# A helical minibinder on the C-terminal face of thioredoxin

The surface this binder covered was made up of the target's last helix, the loop leading into it and a small stretch of an earlier helix. It combined exposed aliphatic and aromatic side chains with several charged ones. The target was a thioredoxin from Eubacteriales, a member of a family of small proteins known for thiol-disulfide exchange, and the binder was a 75-residue helical miniprotein. All structures and binding effects described here were computed, and none was measured in a laboratory.

Target sequence: MLTELTNQNYNELISADKPLVIEFYSPTCVHCKRTEAGLNEAAEELGETAIIAKCDITSQPDLAKRYDVTALPTLLFIKNGDIKNKLEGFTHKLIILDNIKRL

Starting binder sequence: EEELLKLLEELSPEEQREIVEEIREFAEEPGHSQEEYLQMDLIVELIERSGKIEELEEDEREFLREFREAVAANQ

Co-folded model of the target and the binder:
Amino acid sequence: MLTELTNQNYNELISADKPLVIEFYSPTCVHCKRTEAGLNEAAEELGETAIIAKCDITSQPDLAKRYDVTALPTLLFIKNGDIKNKLEGFTHKLIILDNIKRL
Amino acid sequence: EEELLKLLEELSPEEQREIVEEIREFAEEPGHSQEEYLQMDLIVELIERSGKIEELEEDEREFLREFREAVAANQ
């Protein structure tokens, strides 16, 4: 199960000393479900070597605005507090893993 | 793409066929962007380069060829 990212834990997650992936989603987003399935599989494979989280844009609009989230789903790949990549739309597990391993 | 190719080379034949089915389901869903289609096209290209395509059944290979042609026609 992916960690829910909110304003309450944002600073902790972004400042961790390991890769961070954030899926921006909404409860009604159909393509988010398929992307989230791949995120869950990646999380199982990577274990504690990366943080894989999700952020509901309907409850966290300030975070969505901060990262200029204009399409769903949106994945941010973050290392050392810096955005290393941003992917919009459905993203397959293999592409997710590839991006994480490049961080 | 070199890292993605390594990931693909490690897949079992069963896992590879599962990816083909995922692409088939993707192609059947409406509303995907051109960027999403290009992403899946890259996965197909790398399956072909890896030699894994020879482990697929004829109908799976034909589907992948048709998928690649459709993506190319829309560029």

In the starting model, the binder's first helix lay against target Leu94, Leu97, Asp98 and Lys101. Its second helix reached target Arg34, Phe90, His92 and Leu94, and its third covered the stretch from Gly89 to His92, along with Ile95. Each variant was built on the best design so far, called the template, and compared with it.

## The rim and the first helix

E35Q was probably a neutral change for binding. Binder Glu35, in the third helix, had no stable contact with the target, and Gln35 only grazed target Glu88. Removing a negative charge near an acidic residue can help, but this position was apparently too peripheral for it to matter. The template stayed as it was.

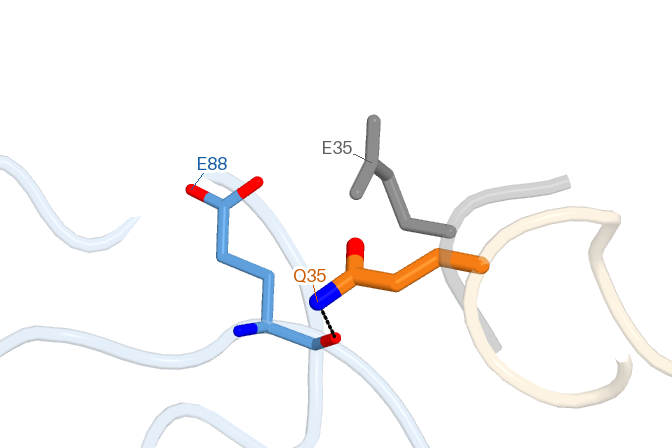
E35Q beside target Glu88, with the old side chain in gray, the new one in orange and target residues in blue. Here and below, any dashes link polar atoms that lie close in one sampled model; the text counts only contacts that most of the models share.

With L7D/G31K, predicted binding deteriorated relative to the template. Binder Leu7 had rested on target Leu97, Asp98 and Lys101, while binder Gly31, in a loop, had just brushed target His31. The variant could not be placed reliably on the target. A carboxylate would be a poor partner for Leu97 and Asp98, and replacing glycine can strain a loop, so either substitution could have been responsible. Neither was kept.

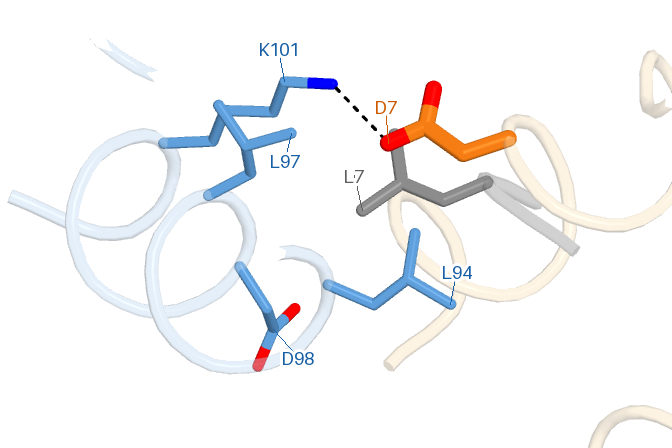
L7D with target Leu94, Leu97, Asp98 and Lys101.

For L7F/E22K/I43L, the predicted advantage went to the template, which was retained. The substitutions touched each of the contacting helices. Besides the packing of Leu7, the binder had a hydrogen bond from Glu22 to target His92, and its Ile43 sat against His92 and Ile95. No dependable pose emerged for the variant. Lys22 would have brought positive charge toward target Arg34, and the other substitutions reshaped hydrophobic contacts, but their effects could not be separated.

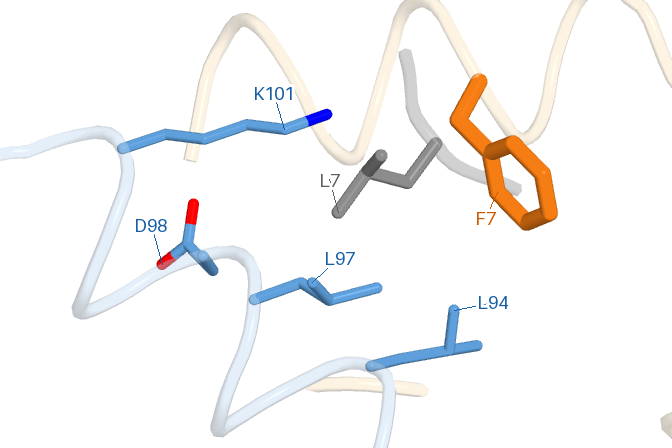
L7F shown against target Leu94, Leu97, Asp98 and Lys101.

## The second helix and the back of the binder

The predicted outcome for E22I, compared with the template, was a loss, and Glu22 stayed. The binding mode became uncertain once this second-helix position turned hydrophobic. An isoleucine side chain cannot make the hydrogen bond that glutamate made to target His92, nor complement the charge of nearby Arg34. This suggested that the spot called for a polar group.

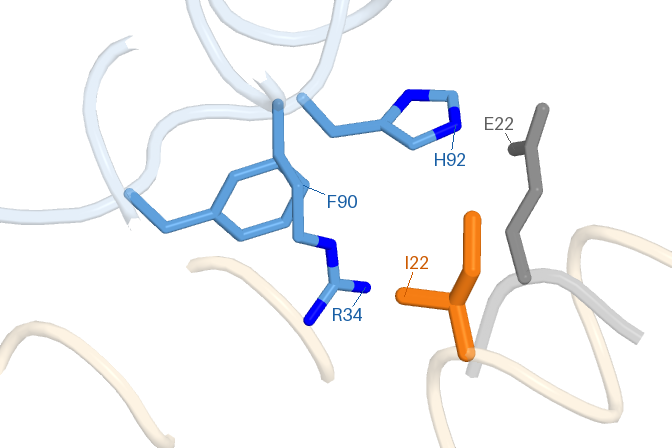
E22I among target Arg34, Phe90 and His92.

I19V probably made a better binder, and it became the template. Binder Ile19 had packed against target Leu94, and Val19 still did, despite being a methylene group smaller. Binder Leu4 also picked up a contact with target Ile95. One reading is that the smaller branched side chain let the neighboring first helix settle more closely onto the target.

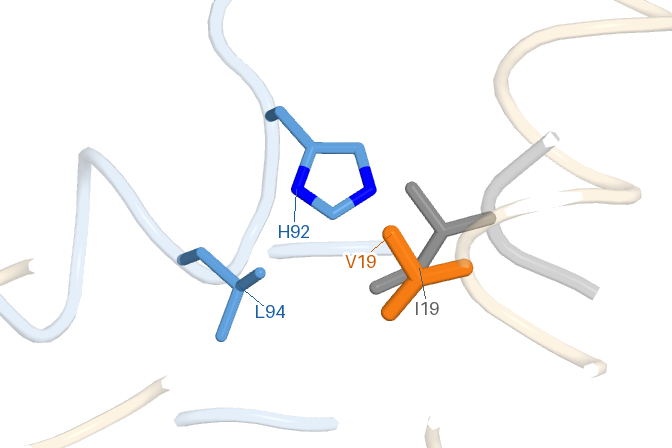
I19V near target His92 and Leu94.

With F26D, computed binding fell far below that of the template, and the substitution was dropped. Binder Phe26 had packed against target Phe90, whereas the aspartate variant had no trustworthy pose. Two phenyl rings in contact shield each other from water. Aspartate presumably gave up that benefit and also placed a charge, which is costly to desolvate, against a nonpolar surface.

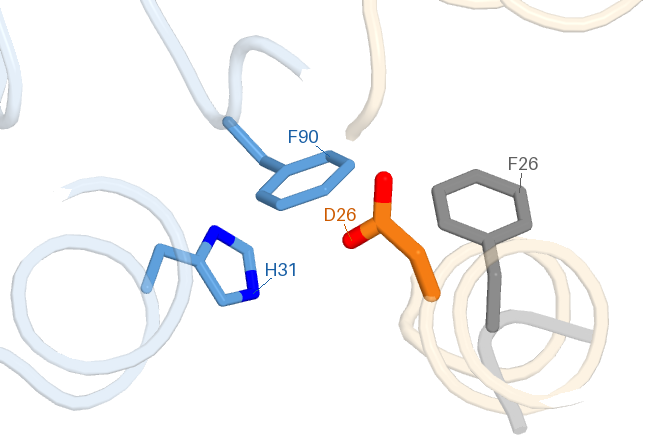
F26D with target His31 and Phe90.

E66L against the template was a predicted tie, so it was not carried forward. Position 66 lay in the binder's fourth helix, and neither glutamate nor leucine made a lasting contact with the target. The added hydrophobic surface had nothing on thioredoxin to cover.

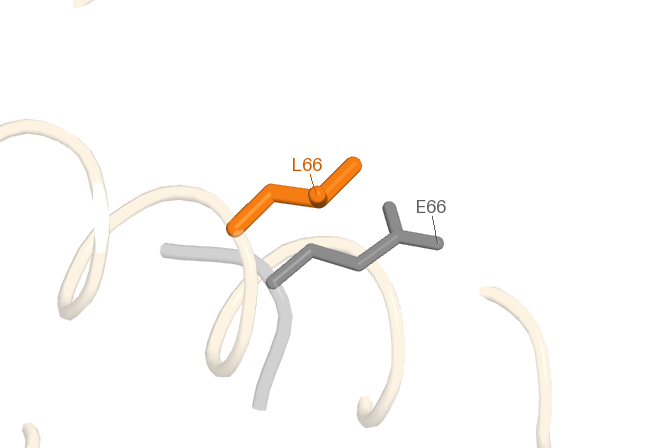
E66L, with no target residue close enough to be drawn.

## The patches around target Phe90, Leu94 and Asp98

The modelled outcome for E3Y/F26A/E36M was a loss relative to the template. Binder Glu3 had lain against target Asp98, Lys101 and Arg102, of which Tyr3 reached only Asp98. Ala26 still touched target Phe90, though with much less surface to offer. Met36 also packed on Phe90 but lacked the hydrogen bond that Glu36 had made to its backbone.

Elsewhere, binder Pro30 gained a backbone hydrogen bond to target His31, and binder His32 met Phe90. Against that, Leu7 lost target Lys101, Met40 lost target His92, and Gln39 lost its bond to the Phe90 backbone. The interface appeared to have shifted and loosened, although no single substitution could be blamed. The template was unchanged.

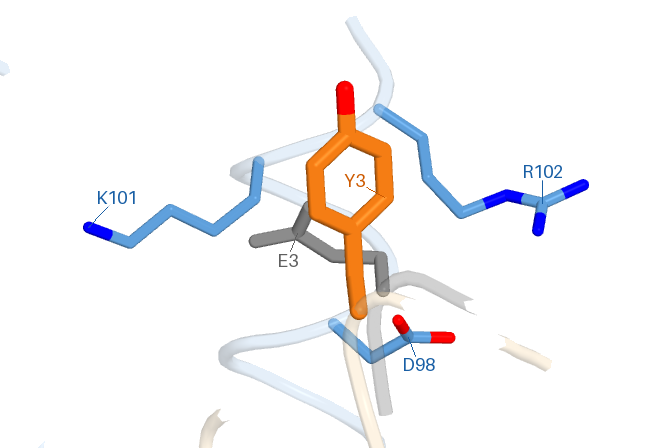
E3Y beside target Asp98, Lys101 and Arg102.

V19W was probably a much worse binder, and it was discarded. Binder Val19 had fitted against target Leu94, but with tryptophan there the complex could not be modelled with confidence. Since valine had also done better than isoleucine, the likeliest explanation was a space too tight for an indole ring.

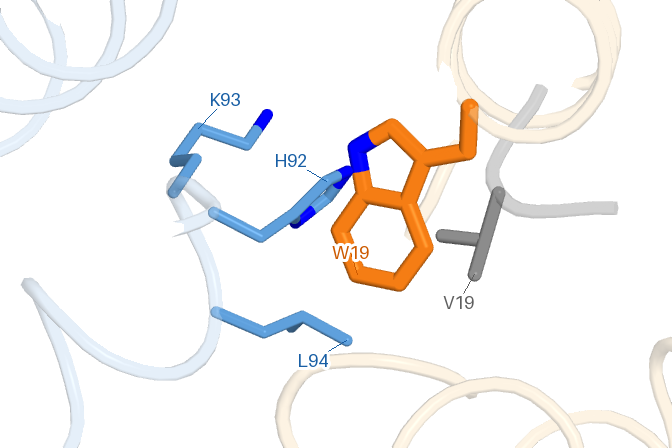
V19W with target His92, Lys93 and Leu94.

With L7D alone, binding was predicted to weaken versus the template, so Leu7 remained. Binder Asp7 formed a salt bridge with target Lys101, but the packing of leucine on Leu97 and Asp98 disappeared, and binder Leu4 lost target Ile95. An exposed ion pair, competing with water, apparently did not repay the lost packing. This also showed that Asp7 could do harm without G31K.

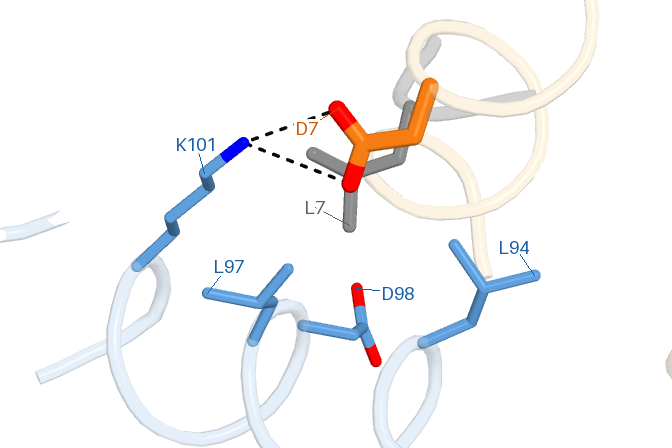
L7D alongside target Leu94, Leu97, Asp98 and Lys101.

## Target His92 and its surroundings

For E22D, the predicted advantage went to the variant, which became the new template. In the template's model, binder Glu22 had packed on and hydrogen-bonded to target His92, but it had also come close to the like charge of target Glu41. Asp22 kept its interactions with His92, no longer approached Glu41, and added a backbone hydrogen bond with target Arg34. The shorter side chain seemed to preserve the useful carboxylate while easing the repulsion.

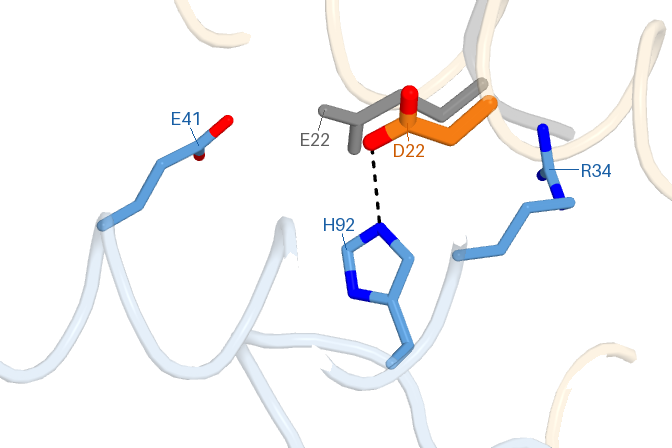
E22D among target Arg34, Glu41 and His92.

The computed outcome for L7R/D22G/I43W, against the template, was a large loss, and nothing was kept. No reliable pose was found. The binder's Leu7, which had covered target Leu97, became charged. Position 22 lost the side chain that bonded to target His92 and received a residue that tends to destabilize helices. Ile43, against target His92 and Ile95, became much bulkier. Any or all of these could have contributed.

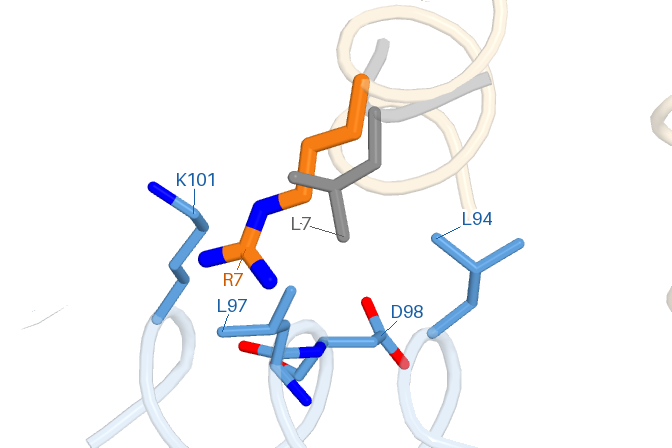
L7R overlaid on the template's pose, with target Leu94, Leu97, Asp98 and Lys101.

L7F/Q39N probably made a worse binder, and the template stood. Binder Phe7 still contacted target Leu97 but no longer Asp98 or Lys101. Binder Gln39 had hydrogen-bonded to the backbone of target Phe90 and His92, whereas Asn39 kept only its packing on Ile95, presumably because its amide fell short. Binder Ile43 gained a contact with target Leu94. Both substitutions had shed interactions, so the loss could not be assigned to one of them.

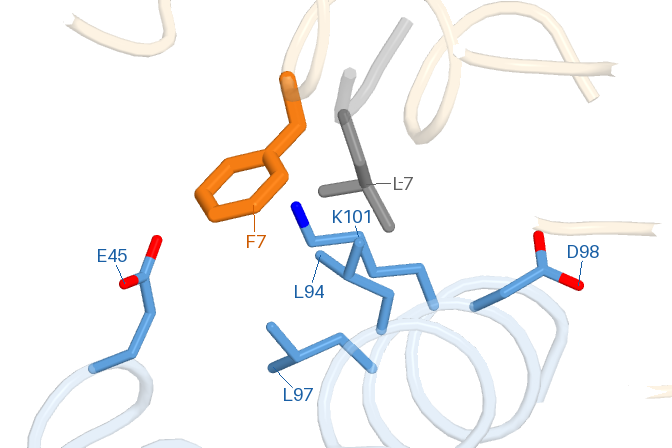
L7F with target Glu45, Leu94, Leu97, Asp98 and Lys101.

## The binder's N-terminus and the target's last helix

With E1S/Q34M, predicted binding improved over the template, and both substitutions were carried forward. Binder Glu1 had only skimmed target Arg102, while Ser1 hydrogen-bonded to target Asp98. Binder Glu3 gained packing on Asp98 and Arg102, and Pro30 gained a backbone hydrogen bond to target His31. Binder position 34 had no stable target contact as glutamine or methionine. A small hydroxyl suits a nearby aspartate better than another carboxylate does, which made Ser1 a plausible contributor, but it was not tested alone.

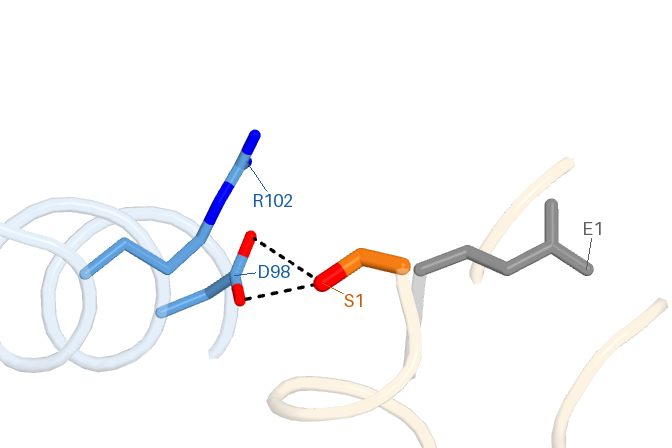
E1S near target Asp98 and Arg102.

For L8I/P13V/Y37R, the modelled advantage went to the variant, and it became the template. The contacts did not explain why. Binder Leu8 had packed on target Leu94, which Ile8 hardly reached, and binder positions 13 and 37 made no persistent target contact before or after. Binder Ile43 gained Leu94 while Val19 lost it. A change in the binder's own packing was possible, but no individual substitution could be credited.

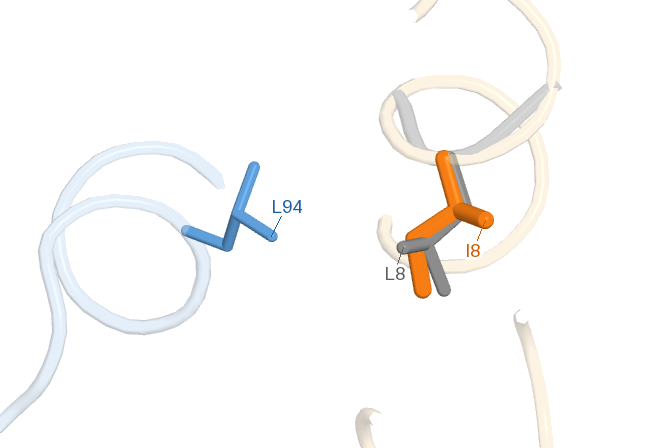
L8I beside target Leu94.

The predicted outcome for L4A, with the template as the comparison, was a loss, so Leu4 was retained. That binder leucine had packed on target Leu94, Ile95 and Asp98. Ala4 kept the contact and backbone hydrogen bond with Asp98 but reached neither hydrophobic residue. Binder Val19 regained Leu94 and Gln39 met target Thr91, while Pro30 lost its bond to target His31 and His32 left target Phe90. A methyl group was probably too small to cover this hydrophobic patch.

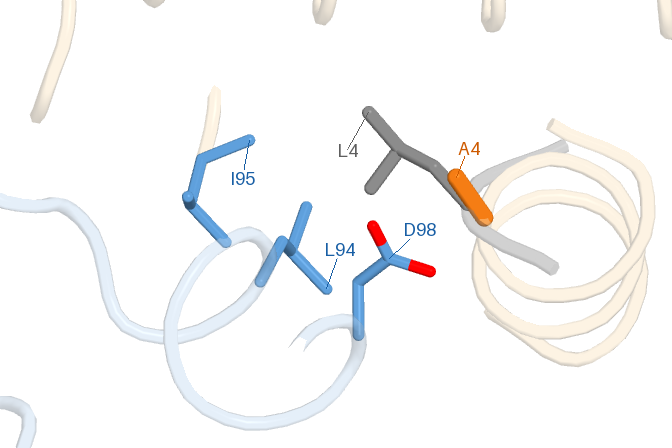
L4A with target Leu94, Ile95 and Asp98.

## The loop before the target's last helix

H32I/Q39R was probably neutral for binding, and it was not adopted. Binder His32 had packed on target His31 and Phe90, while Ile32 held no stable contact. Binder Arg39 gave up the glutamine's packing on target Ile95 and its bond to the His92 backbone. Instead it lay against Leu87 and hydrogen-bonded to the backbone of Glu88 and Phe90. Binder Leu11 gained target Leu94, and Pro30 lost its bond to target His31. The new contacts may have offset the missing ones, though the separate effects were unknown.

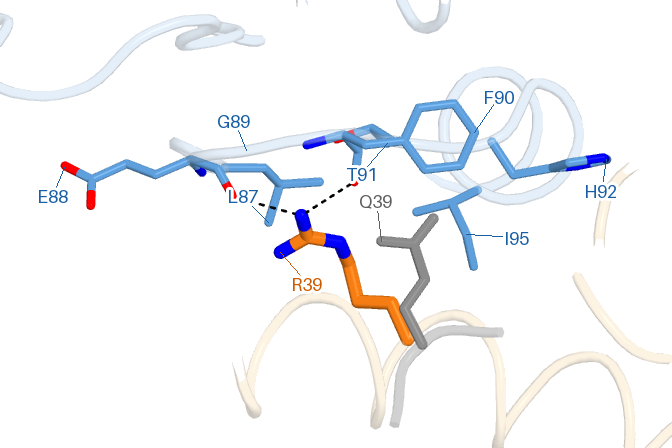
Q39R along target Leu87, Glu88, Gly89, Phe90, Thr91, His92 and Ile95.

## What this surface asked of a binder

The best design overall carried E1S/L8I/P13V/I19V/E22D/Q34M/Y37R. It was predicted to bind far better than the starting design, and its interface was modelled with confidence.

Final binder sequence: SEELLKLIEELSVEEQREVVEDIREFAEEPGHSMEERLQMDLIVELIERSGKIEELEEDEREFLREFREAVAANQ

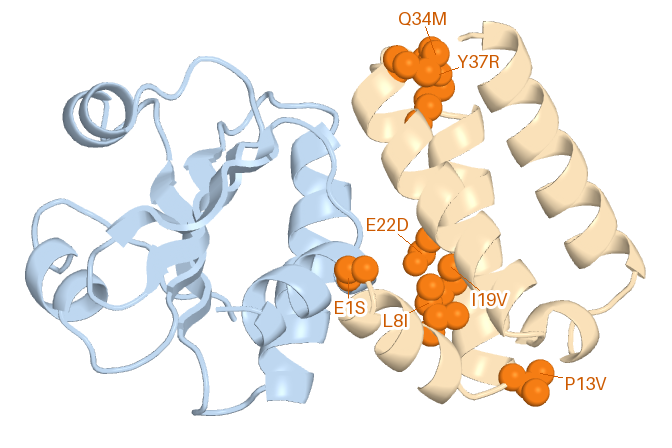
The final complex, with the target in pale blue, the binder in pale orange and side chains that differ from the start as orange spheres.

The predictions favored hydrophobic cover of the right size on the target's last helix. Binder Leu4 and Ile43 covered target Leu94 and Ile95, and Leu7 covered Leu97. Position 19 did best with a compact valine. On target Phe90, the predictions favored keeping binder Phe26, which shared that ring with His32, Glu36 and Met40.

Around these patches, the favored polar groups had a suitable reach. Aspartate was preferred at binder position 22 for target His92, and Glu36 and Gln39 bonded to the target loop's backbone. Binder Glu25 and Glu29 paired with target Arg34, and Ser1 with Asp98, although these were never tested individually.

The predictions argued against aspartate at binder positions 7 and 26, even where it gained a salt bridge. They also disfavored shrinking Leu4 to alanine, putting a bulky ring at position 19 and making position 22 hydrophobic. The single substitutions at the rim and on the back of the binder made little predicted difference.